# Swapping nanobody residues against a bacterial DUF1732 protein

A lone phenylalanine sat among the charged side chains of a helical surface on the target, a bacterial DUF1732 domain-containing protein. The binder facing it was a 117-residue nanobody. Computation, not experiment, underlies every structure and every effect on binding described here.

Target sequence: MGRVQTLLGDVEMDPVRIAQEVALMVDRLDCTEECVRLSAHIDQFRSLVEGPELAGRKLNFLLQEMNREANTIGAKSNDVEITRAVIVIKEEIERLREQVQNVE

Starting nanobody: QVQLQESGGGLVQAGGSLRLSCAASGSIDDIDDTGWYRQAPGKQRELVAVIVGEFTSYADSVKGRFTISRDNAKNTVYLQMDSLRPEDTAVYYCNARVEDDDDADYWGQGTQVTVSS

Predicted complex (target, then binder):
């Protein structure tokens, strides 16, 4: 059981939700640079949250990268469902950023 | 502060294989992710593969044919390219992003890959 998960409570659920939203978007987007990068960063974030070490600065940086990718996807898309998913992802990233700031 | 040097490019026949290397030096402990991009003549540069920690992701055009990996002892990231096609012909660039407030990107000079039919 990771110390980060213990300290943050619901953080494990939040990264899973982000991954679910990205999976729903994959069939609707051509695979773009942003989707490719977002997928890898989500995986690293989940691994660090589930791990035994405190990694607050690393987690915050990963969230910053994920937010940048989400912004670019939203700016490129005319699809209403993709725009909705981007909004959900950005809200969850902000919630996670606030929680991560309480991790050493 | 990070220097990247690609190597391993060359001429290869369709169906062949090459392994590209990206050696990193300088302030390498700050690197967050490393990726391979390519730019074909007359086209925009595109992401091919990225590695973040131990996790990898690939553009659809290369999934199943290309593999990105890292050797931490050598501070080197590799791109193994199998089943090469003429449309893979491009200059391949290594890119690194670092953990800091500046969101700095570092690029190598590129290595040419030419796939003949």
């Amino acid at each position: 059981m990771g110390r980060v998960q213990t300290l943050l409570g619901d953080v494990e659920m939040d990264p899973v939700r982000i991954a679910q939203e990205v999976a729903l978007m994959v069939d609707r987007l051509d695979c773009t640079e942003e989707c490719v990068r977002l997928s890898a960063h989500i995986d690293q974030f989940r691994s660090l949250v589930e791990g035994p070490e405190l990694a607050g600065r690393k987690l915050n940086f990963l969230l910053q990268e994920m937010n940048r990718e989400a912004n670019t996807i939203g700016a490129k898309s005319n699809d209403v469902e993709i725009t909705r998913a981007v909004i959900v992802i950005k809200e969850e990233i902000e919630r996670l950023r606030e929680q991560v700031q309480n991790v050493e | 502060q990070v220097q990247l040097q690609e190597s391993g490019g060359g001429l290869v026949q369709a169906g062949g294989s090459l392994r590209l290397s990206c050696a990193a030096s300088g302030s390498i402990d700050d690197i967050d992710d490393t990726g391979w991009y390519r730019q074909a003549p007359g086209k925009q540069r595109e992401l091919v593969a990225v590695i973040v920690g131990e996790f990898t992701s690939y553009a659809d055009s290369v999934k199943g044919r290309f593999t990105i990996s890292r050797d931490n002892a050598k501070n080197t990231v590799y791109l193994q390219m199998d089943s090469l096609r003429p449309e893979d012909t491009a200059v391949y660039y290594c890119n690194a992003r670092v953990e800091d407030d500046d969101d700095a990107d570092y690029w190598g000079q590129g290595t040419q890959v030419t796939v003949s039919s």

Numbering runs sequentially along each chain, without an antibody scheme. Residues belong to the binder unless marked as the target's, and "the parent" means the best design so far.

At the start, CDR1 lay near target H41 and F61, CDR2 followed the helix from target V36 to S47, and CDR3 formed salt bridges with target residues including K58, E65 and R68.

## 1. D32R, G53S and A59V

With D32R, G53S and A59V, predicted affinity fell below the parent's. In CDR1, D32 had hydrogen-bonded to target H41 and paired with target K58, while G53 and A59 in CDR2 only grazed the surface. The variant could not be placed reliably. Arginine may have been repelled by that lysine, though its effect was not isolated.

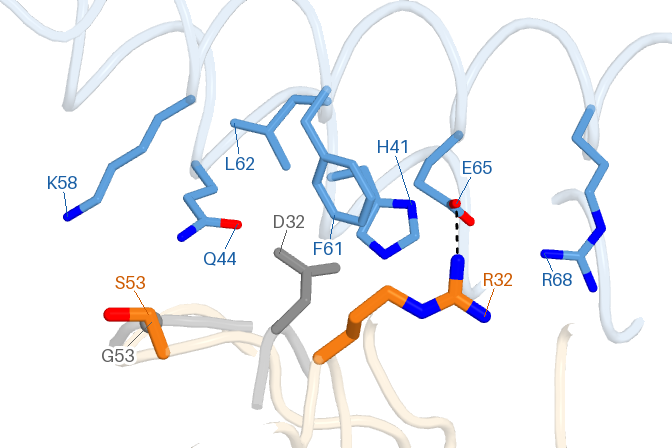
D32R and G53S near target H41, Q44 and K58, with old side chains gray, new ones orange and target residues blue. These views use one predicted model apiece and draw its polar contacts as dashes; a bond that most other predictions lack is treated as absent in the text.

## 2. Y58V

With Y58V made, the binder was expected to bind about equally well. Tyrosine and valine both just brushed target V36, suggesting that this CDR2 ring added little to the interface. The parent stayed.

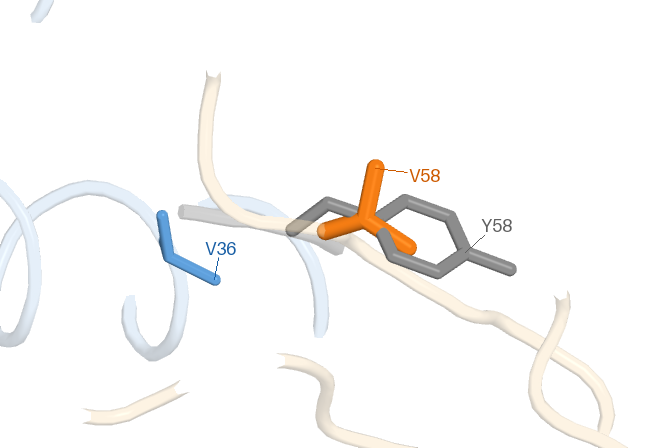
Y58V beside target V36.

## 3. V50L, S57Y and R97Y

The V50L, S57Y and R97Y variant showed poorer predicted binding and was dropped. V50 had rested against target V36, S57 had hydrogen-bonded to that valine's backbone, and R97 in CDR3 had formed salt bridges with target E33, E65 and E69. No trustworthy pose emerged, so lost charge pairing and crowding in CDR2 both remained possible causes.

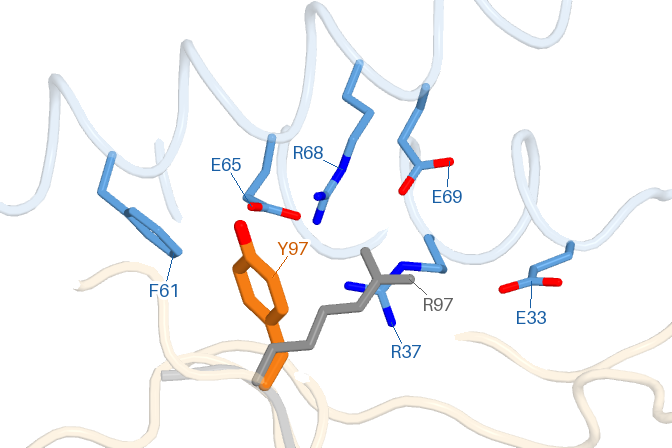
R97Y, laid onto the parent's pose, near target E33, R37, E65 and E69.

## 4. D33N, F55K and V98M

Together, D33N, F55K and V98M were predicted to be roughly neutral for binding and were not kept. N33 exchanged a salt bridge to target R37 for a hydrogen bond. K55 still lay against target D43 and Q44, and position 98 stayed marginal to target F61. Some contacts of D32 and R97 disappeared too, without an evident net cost.

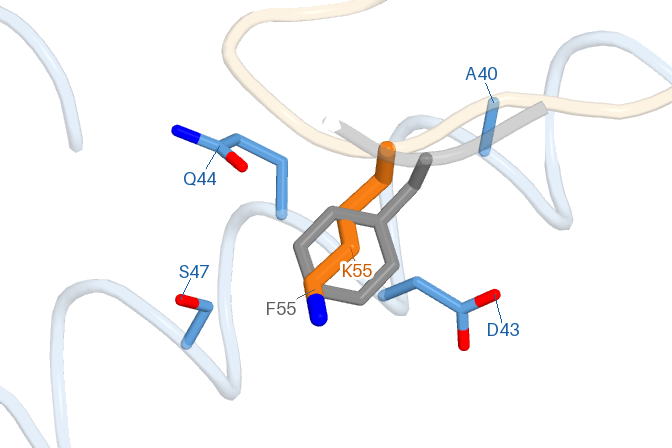
F55K near target A40, D43, Q44 and S47.

## 5. E99F

Computed against the parent, E99F came out flat for binding. This CDR3 swap gave up a salt bridge to target K58 but preserved packing against target K58 and F61. The ring's nonpolar surface may have made up for the missing charge. The parent kept its glutamate.

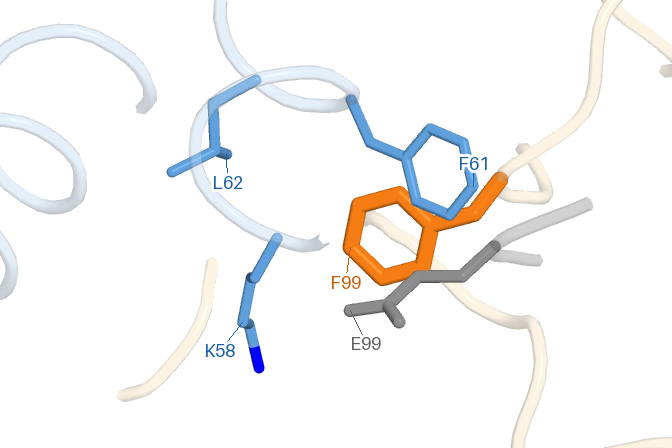
E99F beside target K58, F61 and L62.

## 6. V52N, Y58K and D100E

According to the prediction, V52N, Y58K and D100E made the binder worse at holding the target. V52 in CDR2 had nestled against target A40, H41 and Q44, whereas the other two were peripheral. Putting a polar amide into that packed spot was the likeliest problem, but there was no dependable structure to check. The swaps were discarded.

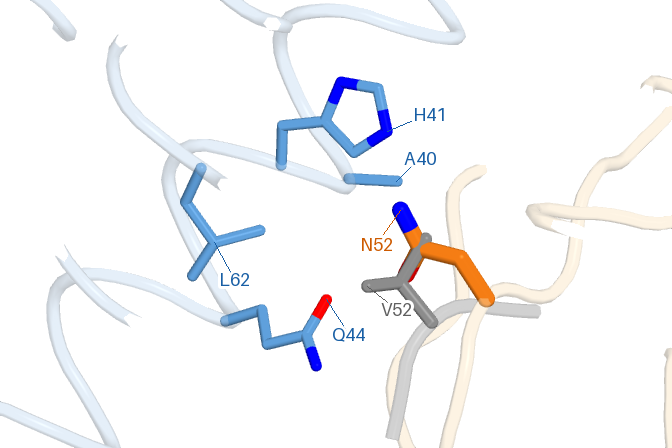
V52N among target A40, H41 and Q44.

## 7. D103G

D103G alone lowered predicted affinity, so the parent stood. The CDR3 aspartate had formed a salt bridge with target R68, which glycine cannot do. The variant's position was uncertain, but losing that pair or loosening the loop could have accounted for the drop.

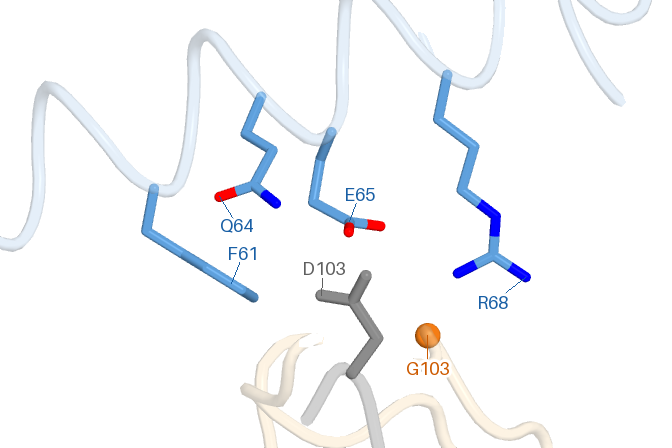
D103G near target Q64, E65 and R68.

## 8. D33E, G53L and D100Q

Given D33E, G53L and D100Q, the binder was expected to bind worse. D33 had paired with target R37 and hydrogen-bonded to target H41, while G53 and D100 hardly reached the target. Modelling settled on no clear arrangement. A longer acid may have fitted poorly, or leucine may have strained CDR2. None was retained.

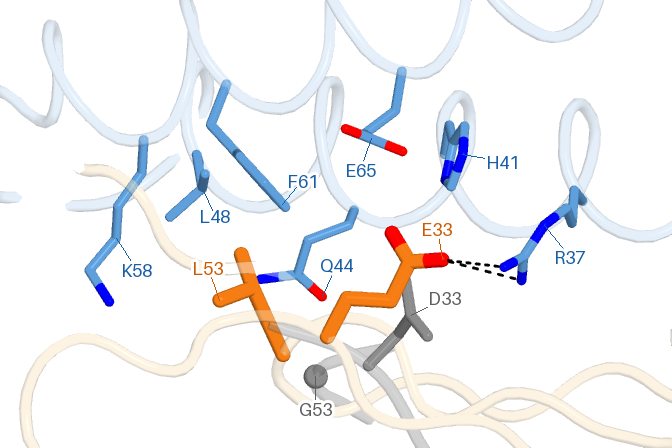
D33E and G53L near target R37, H41 and Q44.

## 9. D32F, A59T and E99Y

The D32F, A59T and E99Y variant showed essentially unchanged predicted binding. F32 spread across target H41, F61, L62 and E65, Y99 lay against target K58 and F61, and T59 stayed peripheral. The salt bridges from positions 32 and 99 to target K58 vanished, as did R97's to target E33, while D100 gained one to target R57. New contacts plausibly offset the lost ones, and the parent remained.

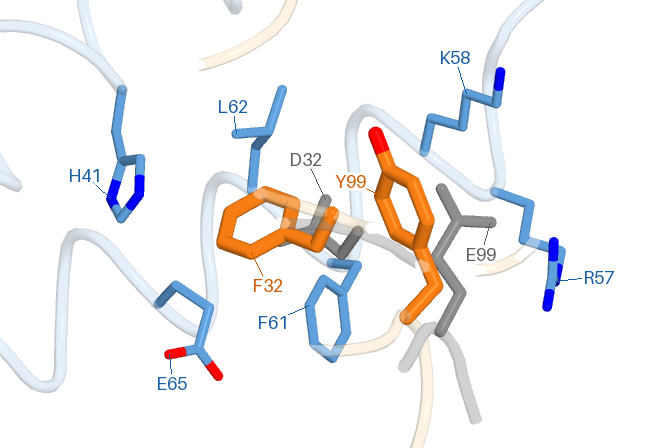
D32F and E99Y around target H41, K58 and F61.

## 10. D32Y, D33L and S57N

D32Y, D33L and S57N were predicted to benefit binding, and this design became the parent. Y32 gave up the salt bridge to target K58 but covered target H41, F61 and E65, hydrogen-bonding to E65. L33 leaned against target R37 instead of pairing with it, removing an acid from beside target E65. N57 preserved the hydrogen bond to the backbone of target V36.

Better packing and less repulsion in CDR1 may have outweighed the losses, which included framework Y37's contact with target E33. No single swap could be credited.

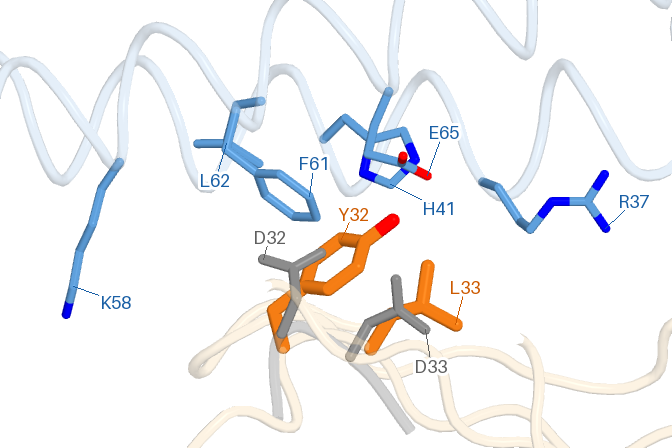
D32Y and D33L near target R37, H41, F61 and E65.

## 11. A59S

Against the new parent, the computed outcome of A59S was flat. Serine, like alanine, only skimmed target V36, so its hydroxyl apparently found nothing useful to do. Alanine stayed.

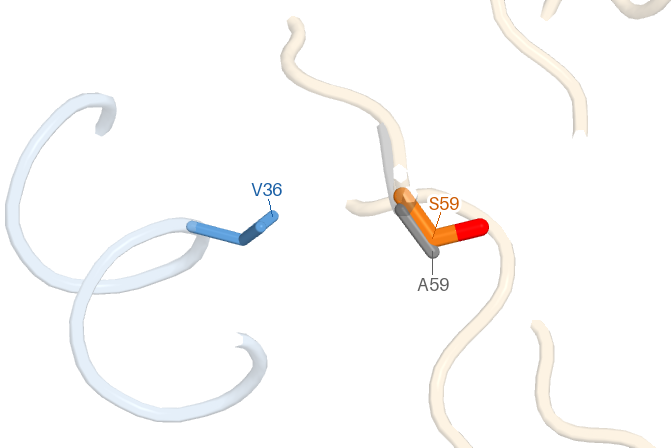
A59S beside target V36.

## 12. N57V, R97D and D105E

By prediction, N57V, R97D and D105E left the binder far worse at holding the target, and they were dropped. N57 had bonded to the target backbone, R97 had paired with target E65 and E69, and D105 with target R68. No credible complex resulted. An aspartate facing those glutamates was the obvious suspect, although valine also lacks asparagine's hydrogen-bonding side chain.

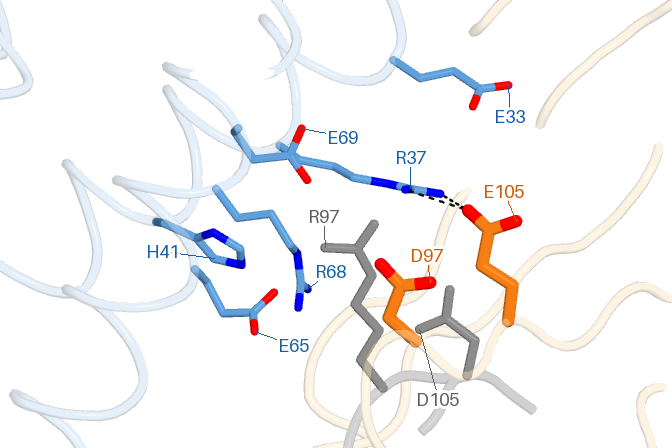
R97D and D105E near target E65, R68 and E69.

## 13. V52L

With V52L alone, predicted affinity fell far below the parent's. Valine had fitted against target A40 and Q44, and the leucine variant could not be positioned with confidence. Since leucine is also hydrophobic, size or branching probably mattered. That also fitted the earlier decline with asparagine, which likewise branches farther from the backbone. Valine stayed.

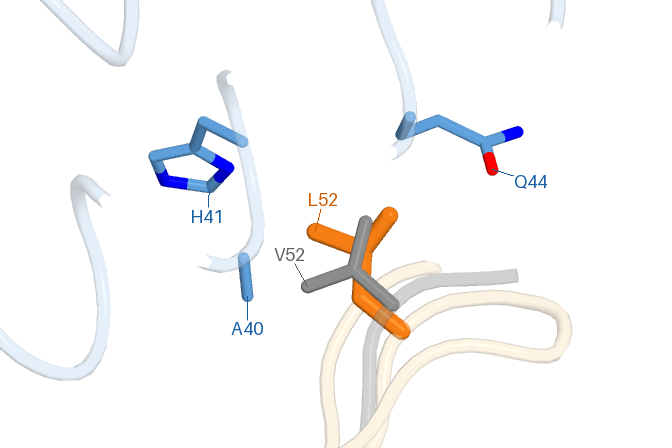
V52L against target A40, H41 and Q44.

## 14. Y58R

Carrying Y58R, the binder was expected to bind about as well as the parent, which was retained. Arginine made only glancing contact with target V36, as tyrosine had. This position seemed too peripheral for its charge to matter.

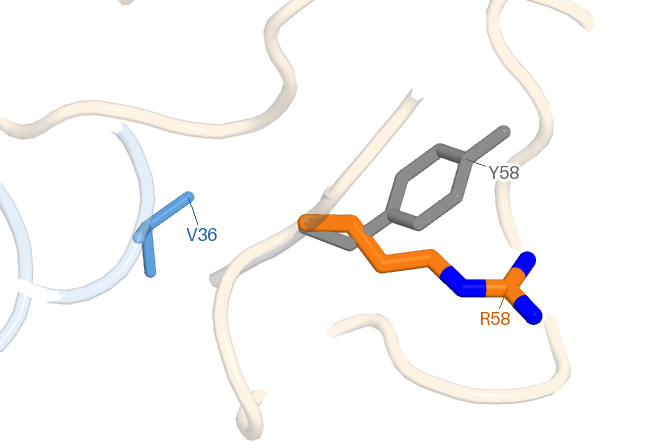
Y58R beside target V36.

## 15. Y32R

The Y32R variant showed much poorer predicted binding and was set aside. It removed the ring lying against target H41 and F61 and the hydrogen bond to target E65, leaving no reliable pose. Arginine here had now featured in two weaker designs, perhaps because it suited neither the aromatic patch nor nearby target K58.

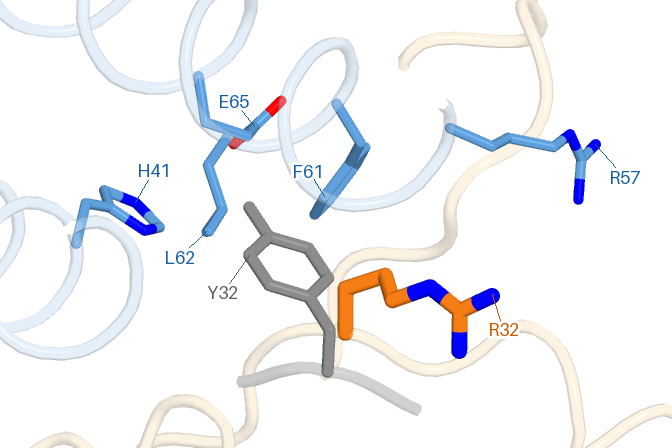
Y32R near target H41, F61 and E65.

## 16. E54S, F55A and D103G

E54S, F55A and D103G together were predicted to help binding, and all were carried forward. In CDR2, E54 had scarcely reached target Q44, whereas S54 made a backbone hydrogen bond to it. A55 still contacted target D43 and Q44, though no longer target S47, and V50 lost its packing against target V36.

D103G had hurt earlier, when the aspartate paired with target R68. In this parent it instead sat near the like-charged target E65, and G103 gained a backbone hydrogen bond to target R68. Glycine may therefore have relieved repulsion here, though its share of the gain was not isolated.

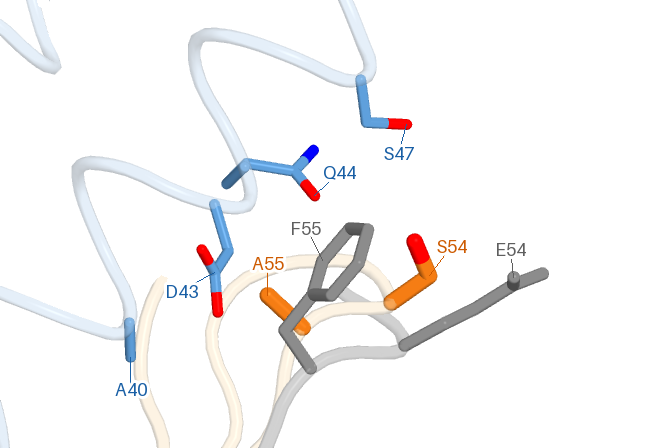
F55A and E54S near target D43, Q44 and S47.

## 17. T34V

Computed against the parent, T34V was positive for binding and was kept. Neither side chain at this CDR1 position touched the target steadily, so the effect looked indirect. D29 gained a salt bridge to target K58, Y32 moved its hydrogen bond and some packing from target E65 to target Q44, and R97 no longer sat near the like-charged target R37. Replacing a hydroxyl with a methyl may have shifted how the loop was seated.

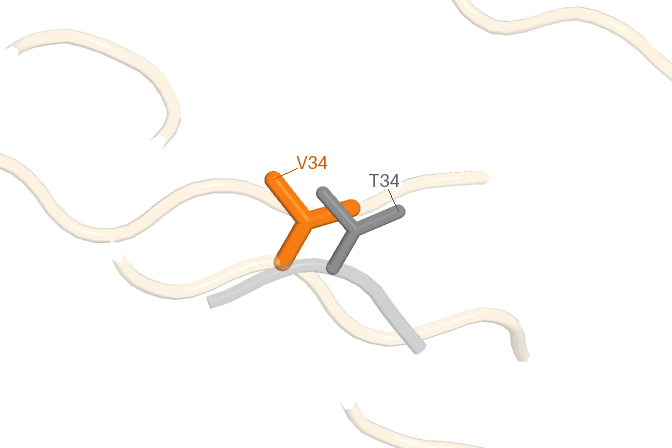
T34V, with no target residue close enough to be drawn.

## What this target wants from a binder

Design 17 was the overall best, with far better predicted binding than the start and a confidently modelled interface. It carried D32Y, D33L, T34V, E54S, F55A, S57N and D103G.

Final nanobody: QVQLQESGGGLVQAGGSLRLSCAASGSIDDIYLVGWYRQAPGKQRELVAVIVGSATNYADSVKGRFTISRDNAKNTVYLQMDSLRPEDTAVYYCNARVEDDDGADYWGQGTQVTVSS

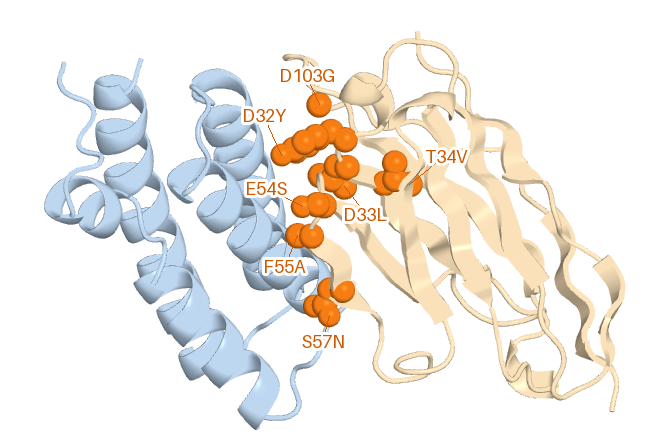
The final complex, with the target pale blue, the binder pale orange and side chains that differ from the start as orange spheres.

Around target H41 and F61, the predictions favored tyrosine at 32 with leucine at 33, supported by valine at 34. Along the helix from target V36 to Q44, they favored a compact valine at 52, small residues at 54 and 55 with backbone hydrogen bonds to target Q44, and a hydrogen-bonding side chain at 57. Framework Y37 and L47 added contacts at that helix's near end, around target E33 to R37.

The favored charges had opposite partners: D29 and E99 by target K58, and R97 by target E65, although 99 also tolerated aromatics. An acid at 103 seemed worth keeping only while it paired with target R68.

The predictions argued most clearly against arginine at 32 and leucine at 52. Replacing R97 also looked unfavorable, but was only tried alongside other swaps. Single swaps at 58 and 59 made little predicted difference.